# Side-chain changes in a minibinder against a CARDB domain-containing protein

The site posed a problem of mixed chemistry: its strands and loops placed nonpolar side chains, which favor burial, beside hydroxyl and charged groups, which need water or a polar partner. The target was a CARDB domain-containing protein from a Verrucomicrobiota bacterium, possibly a single domain of it. All structures and binding outcomes described here were predicted computationally, not measured.

Target sequence: MKTHKRSFIFAFALLCPLLAPAKTPKPLGPAPDLVIEKTTQTSSTFWVVKVKNAGNGDSAATTLKMVATPGGSYTCPVAAIKAGGTAEVPCRMPFKAREGMRCEFIVNPDKSITETSYANNRTVSSTNPKFN

Starting minibinder, 93 residues: DMTNEEKIEDLRELFKKARRRASKKNKKKADKVIKKLKKIVEKVEDNAAALDAMLTLLQSALAGVPVATVQVPNLPYKDEAKALFTELAALVN

The two are predicted to dock like this:
Amino acid sequence: MKTHKRSFIFAFALLCPLLAPAKTPKPLGPAPDLVIEKTTQTSSTFWVVKVKNAGNGDSAATTLKMVATPGGSYTCPVAAIKAGGTAEVPCRMPFKAREGMRCEFIVNPDKSITETSYANNRTVSSTNPKFN
Amino acid sequence: DMTNEEKIEDLRELFKKARRRASKKNKKKADKVIKKLKKIVEKVEDNAAALDAMLTLLQSALAGVPVATVQVPNLPYKDEAKALFTELAALVN
């Protein structure tokens, strides 16, 4: 005997997302929330970006986009991050930092991972003059 | 964009930095690991993507990022290279 209350189950499943958007679990179950916590420049060509998964679901692997102004756009791989975990993402640019350069970092830039929030996925940092 | 030759020169400078950073008791082991890594660089000198992977792991090791957690595409000799960078990181941090 299979699911004999299909219409009732579908109606109940559809109602859950509509009934409780605020203090309940996410409508579609656990999901990640990738947050850039810190950017650290460690050399004239290298950054370490600390990414936290502040969500209640695990994140698959994704990318971190680095946009240097001037300079261009580059991507850095981000490993899978368990719910509540962090990763230190190494990000290398193929040229040396210069005075006045700014770097924008965006995790999961194409939204290939569905997150509970895309707030704090992005930050902008000036290069450290020590390395200019 | 950096040329392969520029990438190789950057690797050489970073190996010098790694050697200087190794403690006195670790210098001989660090020299052995660096020699093996330099052999890999020689074997892939015409492979820009492999050189980029080597640079990323070497800079990660020097920055104190756990090498095991670093995702790099195109790493030459995969497990061998990663083991060498892991050992180097332990010797210089």

Each variant was made from the reference, the best design up to that point, and compared with it. All mutations were in the binder.

## 1. Position 65

Mutating valine 65 to threonine made a far poorer predicted binder. This loop valine had rested against target Val48 and Glu88, and the variant had no reliable pose. Threonine is nearly the same shape but replaces a methyl with a hydroxyl, suggesting that the contact needed a nonpolar group.

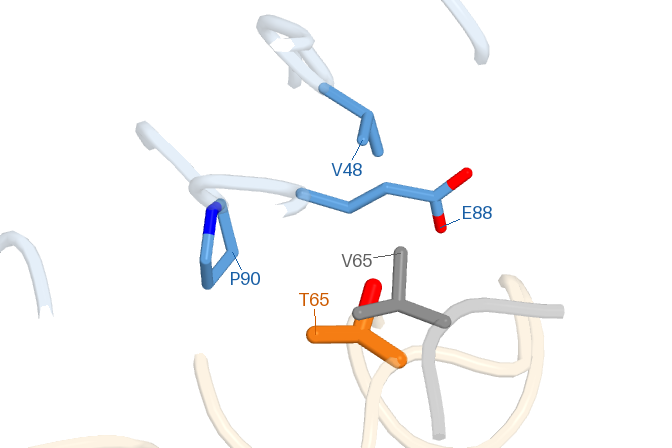
Valine 65 to threonine near target Val48, Glu88 and Pro90, with the old side chain gray, the new one orange and target residues blue. Only one of the repeated predictions is pictured each time, with dashes for its possible hydrogen bonds; the discussion ignores those that don't recur across predictions.

## 2. Position 60

With serine 60 changed to valine, predicted affinity was lower. The serine, in helix 3, had only grazed target Phe46 and Pro90. The variant could not be placed confidently; a branched side chain may have crowded this spot.

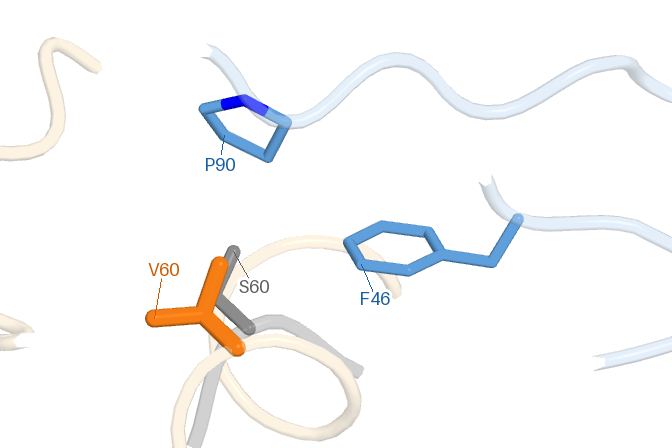
Serine 60 to valine near target Phe46 and Pro90.

## 3. Positions 63 and 73

A variant combining alanine 63 to leucine and proline 73 to isoleucine was predicted to bind more weakly. Binder Ala63, in helix 3, had sat against target Thr42, while the loop proline had brushed target Pro77. No dependable pose emerged, and neither mutation could be singled out.

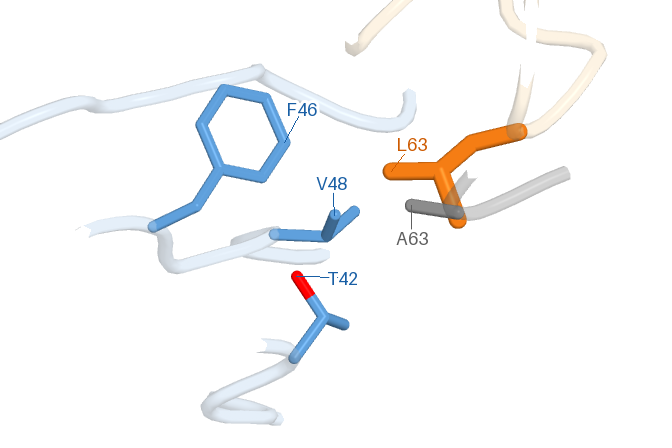
Alanine 63 to leucine near target Thr42, Phe46 and Val48.

## 4. Positions 59 and 60

Glutamine 59 to leucine, together with serine 60 to valine, gave much lower predicted affinity. The glutamine, in helix 3, had hydrogen-bonded to target Ser43, Thr45 and Arg92 and lain against Phe46. The pose became uncertain. Since the loss exceeded that from Val60 alone, leucine's inability to form side-chain hydrogen bonds probably added to it.

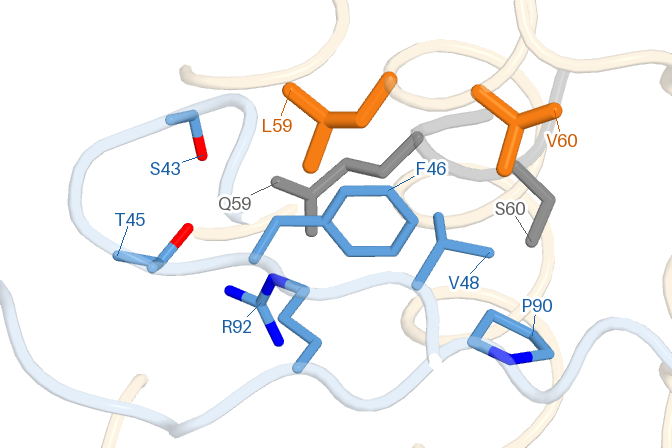
Glutamine 59 to leucine and serine 60 to valine near target Ser43, Thr45, Phe46 and Arg92.

## 5. Positions 52 and 59

Aspartate 52 to glutamine with glutamine 59 to glutamate left predicted affinity about the same. Position 52, in helix 3, lost its salt bridge to target Arg92, but binder Glu59 and Asp10 each gained one, possibly compensating. Glu59 also kept the hydrogen bonds to target Ser43 and Thr45. The starting design remained the reference.

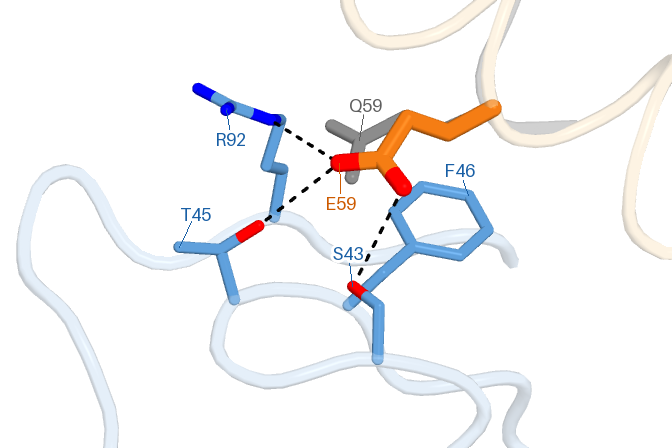
Glutamine 59 to glutamate near target Ser43, Thr45, Phe46 and Arg92.

## 6. Positions 56 and 73

The variant with threonine 56 to isoleucine and proline 73 to leucine was predicted to bind more tightly and became the reference. In helix 3, Ile56 kept the threonine's contact with target Pro90 and added Arg92, whose long carbon chain can suit a nonpolar neighbor. Binder Leu73 made no lasting contact, and the salt bridge to Arg92 passed from binder Asp52 to Asp10. The added packing was a plausible cause, though not isolated.

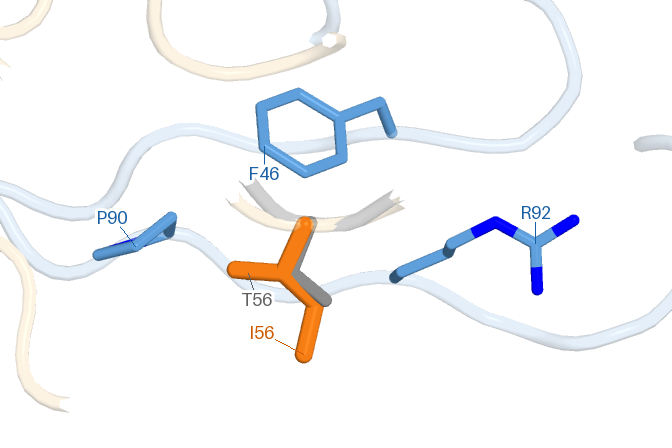
Threonine 56 to isoleucine near target Phe46, Pro90 and Arg92.

## 7. Positions 63, 65 and 70

Alanine 63 to serine, valine 65 to leucine and valine 70 to serine together produced a much poorer predicted binder. The original residues had touched target Thr42, Val48 and Pro90, respectively. No trustworthy pose remained, perhaps because two nonpolar contacts turned polar while the third changed shape.

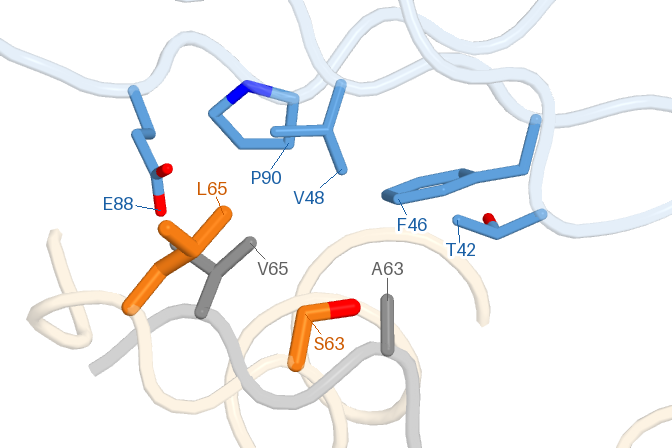
Valine 65 to leucine and alanine 63 to serine near target Thr42, Phe46, Val48, Glu88 and Pro90.

## 8. Positions 1 and 65

Predicted affinity was far lower after aspartate 1 to serine and valine 65 to aspartate. The terminal aspartate had contacted target Pro94, and the valine target Val48. The variant's placement was uncertain. A carboxylate beside nonpolar Val48 and acidic Glu88 was a likely liability, consistent with the threonine result, although the mutation at position 1 may have contributed.

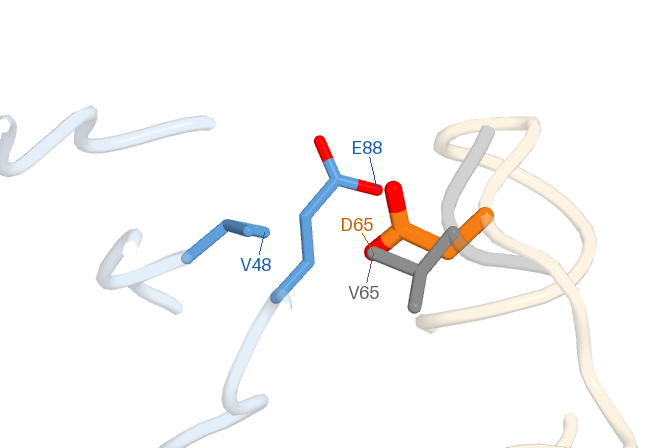
Valine 65 to aspartate near target Val48 and Glu88, with the variant laid onto the earlier design's pose.

## 9. Position 2

Changing methionine 2 to asparagine left predicted affinity essentially unchanged, and the mutation was not retained. In the N-terminal loop, packing against target Pro94 gave way to a hydrogen bond with its backbone, apparently an even exchange.

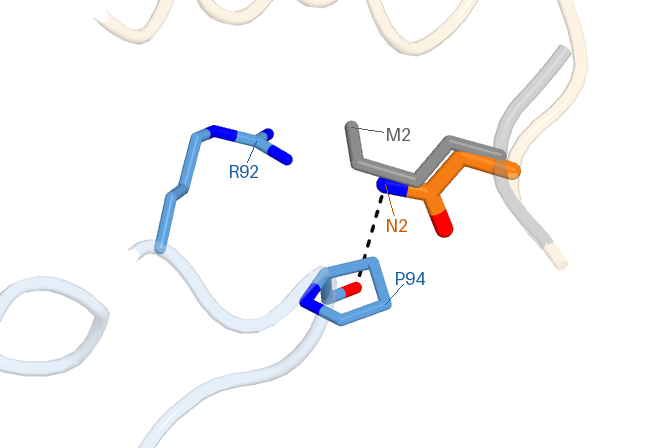
Methionine 2 to asparagine near target Arg92 and Pro94.

## 10. Positions 1, 10 and 59

Aspartate 1 to asparagine, aspartate 10 to glutamate and glutamine 59 to asparagine yielded a better predicted binder, and all three were carried forward. In helix 1, the longer Glu10 traded a salt bridge with target Arg92 for a hydrogen bond to Thr45. The shorter Asn59 stayed against target Phe46 but gave up bonds to Thr45 and Arg92, while Asn1 loosened its contact with Pro94.

Elsewhere, binder Asp52 regained its salt bridge, Met2 formed a backbone hydrogen bond with target Pro94, and Ile56 shifted from target Pro90 to Phe46. The gain could not be assigned to any one mutation.

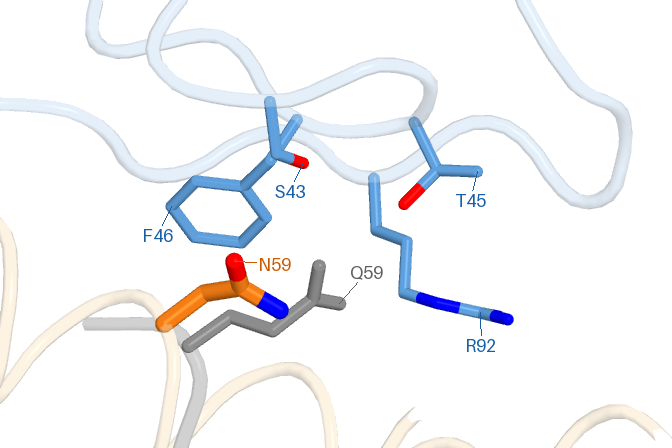
Glutamine 59 to asparagine near target Ser43, Thr45, Phe46 and Arg92.

## 11. Positions 2 and 17

With methionine 2 to glutamine and lysine 17 to arginine, predicted affinity was higher, and this variant became the reference. Gln2 preserved the contacts with target Pro94, added packing on Phe95 and hydrogen-bonded to Arg92. In helix 1, Arg17 bonded to the backbone of target Thr42, where lysine had made no stable contact. Either long, polar side chain could have supplied the benefit.

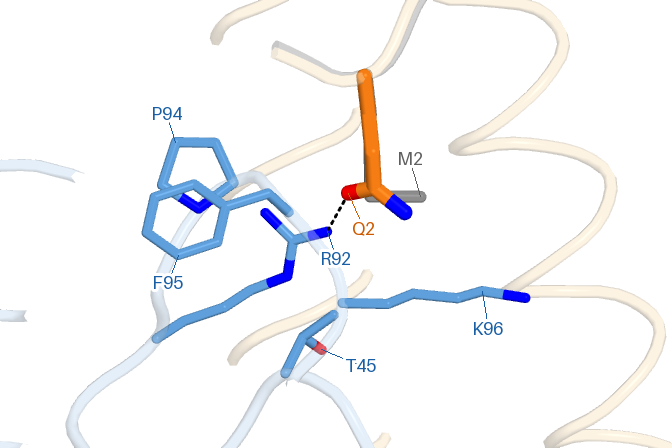
Methionine 2 to glutamine near target Thr45, Arg92, Pro94, Phe95 and Lys96.

## 12. Position 7

Lysine 7 to methionine was predicted to tighten binding and was kept. Both helix 1 residues only skimmed target Arg92, so the contacts did not explain the gain. Removing a positive charge near the arginine may have eased repulsion.

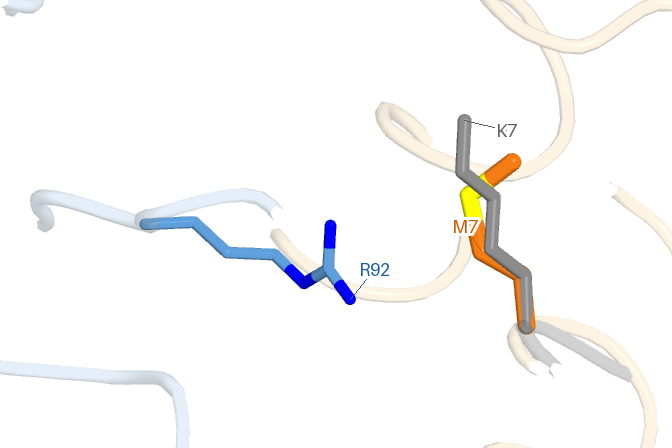
Lysine 7 to methionine near target Arg92.

## 13. Positions 13, 55 and 56

The combination of glutamate 13 to leucine, leucine 55 to isoleucine and isoleucine 56 to phenylalanine was predicted to bind far more weakly. Position 13, in helix 1, lost a faint contact with target Lys96, and Ile55 stayed against Arg92. Phe56 reached beyond target Arg92 to Phe46, Pro90 and Cys91, while binder Val65 moved from target Glu88 toward Pro90. The wider contact did not account for the loss; crowding by the ring or removal of an acid near Lys96 might have.

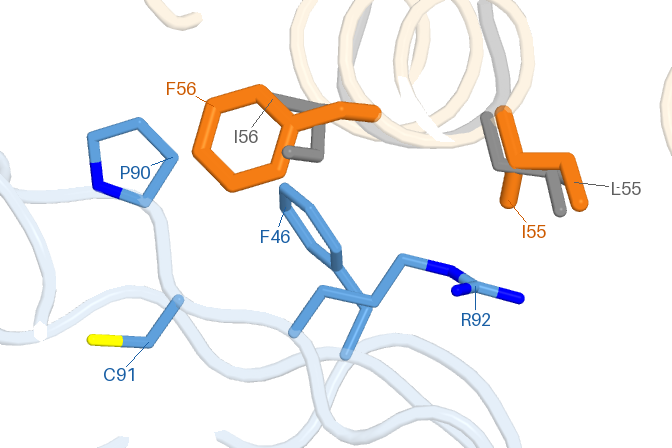
Isoleucine 56 to phenylalanine and leucine 55 to isoleucine near target Phe46, Pro90, Cys91 and Arg92.

## 14. Positions 10 and 63

Glutamate 10 to aspartate with alanine 63 to proline sharply lowered predicted affinity. In the reference, binder Glu10 engaged both target Thr45 and Arg92, and Ala63 touched Thr42. The variant had no well-defined pose. Aspartate has less reach, but earlier references had tolerated it, so distortion of helix 3 by proline was also a plausible cause.

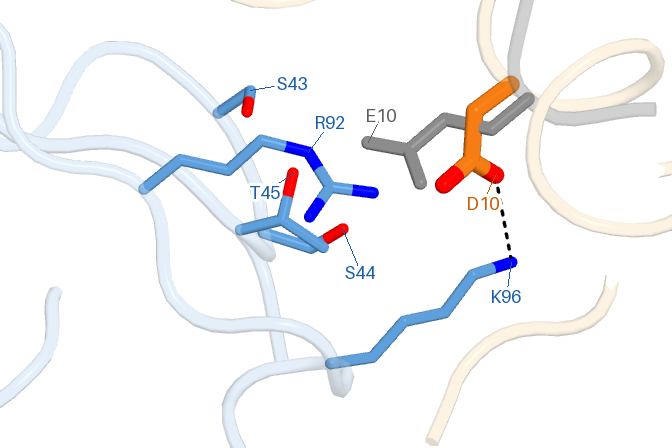
Glutamate 10 to aspartate near target Ser43, Ser44, Thr45, Arg92 and Lys96.

## 15. Positions 60 and 63

Serine 60 to isoleucine plus alanine 63 to tyrosine made a considerably poorer predicted binder. Ile60 pressed against target Phe46 and Pro90, and Tyr63 extended past Thr42 to Val48. Binder Val65 lost its contact with Val48, and Asn1 its contact with target Pro94. The added bulk seemed to displace existing interactions.

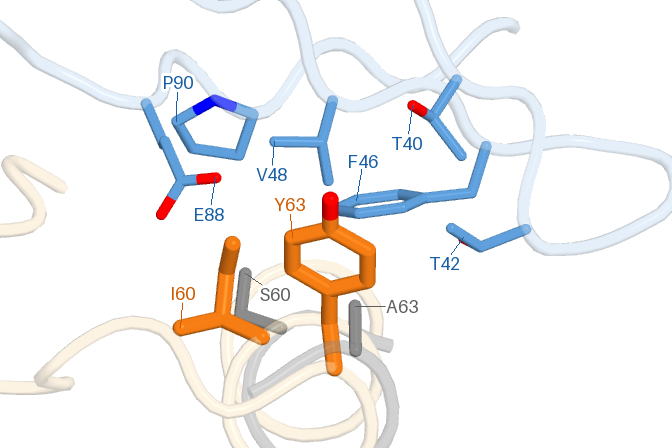
Alanine 63 to tyrosine and serine 60 to isoleucine near target Thr42, Phe46, Val48 and Pro90.

## 16. Positions 13 and 63

After glutamate 13 to histidine and alanine 63 to glutamate, predicted affinity was much lower. His13 lost the light contact with target Lys96. Glu63 still touched target Thr42, and added packing on Phe131 and a salt bridge to Lys130. However, the pose shifted, and binder Gln2 lost its hydrogen bonds to target Arg92 and Pro94, which may have outweighed the new contacts.

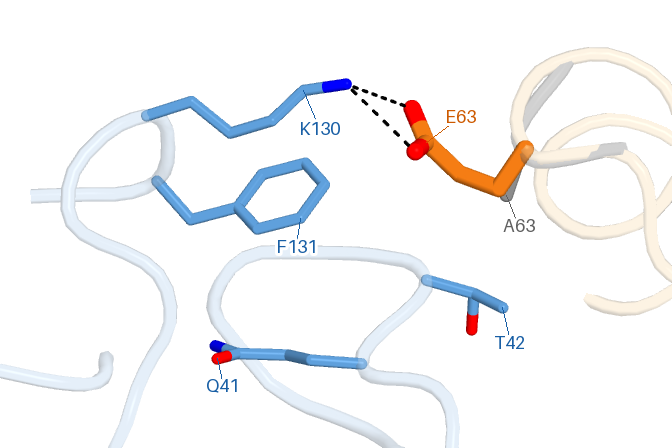
Alanine 63 to glutamate near target Thr42, Lys130 and Phe131, with the old binder laid onto the new pose.

## The resulting design

Variant 12 was the best overall, a far better predicted binder than the starting design, with a confidently modelled interface. It carried the new residues Asn1, Gln2, Met7, Glu10, Arg17, Ile56, Asn59 and Leu73.

Final sequence: NQTNEEMIEELRELFKRARRRASKKNKKKADKVIKKLKKIVEKVEDNAAALDAMLILLNSALAGVPVATVQVLNLPYKDEAKALFTELAALVN

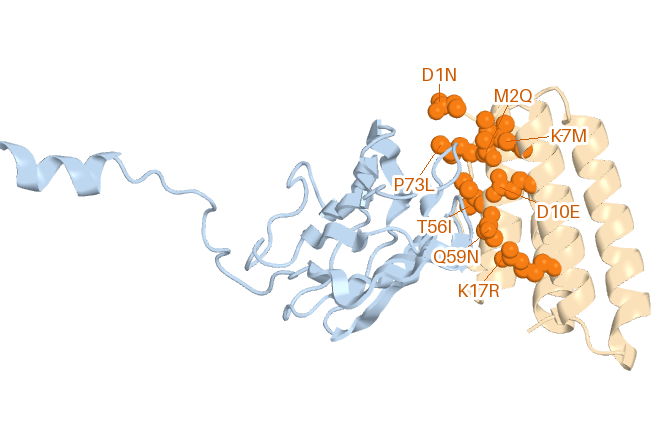
The final complex, with the target pale blue, the binder pale orange and side chains that differ from the start as orange spheres.

## What the predictions favored

The predictions favored surrounding target Arg92 with acids (binder Glu10 and Asp52), aliphatic side chains (Leu55 and Ile56) and a hydrogen-bonding amide (Gln2), with no lysine at nearby position 7. Gln2 also held target Pro94 and Phe95. The target's hydroxyls suited polar partners: in the final model, binder Glu10 bonded to Thr45, and Asn59 bonded to Ser43 while resting on Phe46.

Compact nonpolar residues covered the rest, with binder Ala63 on target Thr42, Val65 on Val48 and Glu88, and Val70 on Pro90. The clearest changes to avoid were polarity at binder position 65 and branched bulk at 60. Every replacement of Ala63 or Glu13, and phenylalanine at 56, also came with lower predicted affinity, though always alongside other mutations. Extra contacts were not favored when they came at the cost of established ones.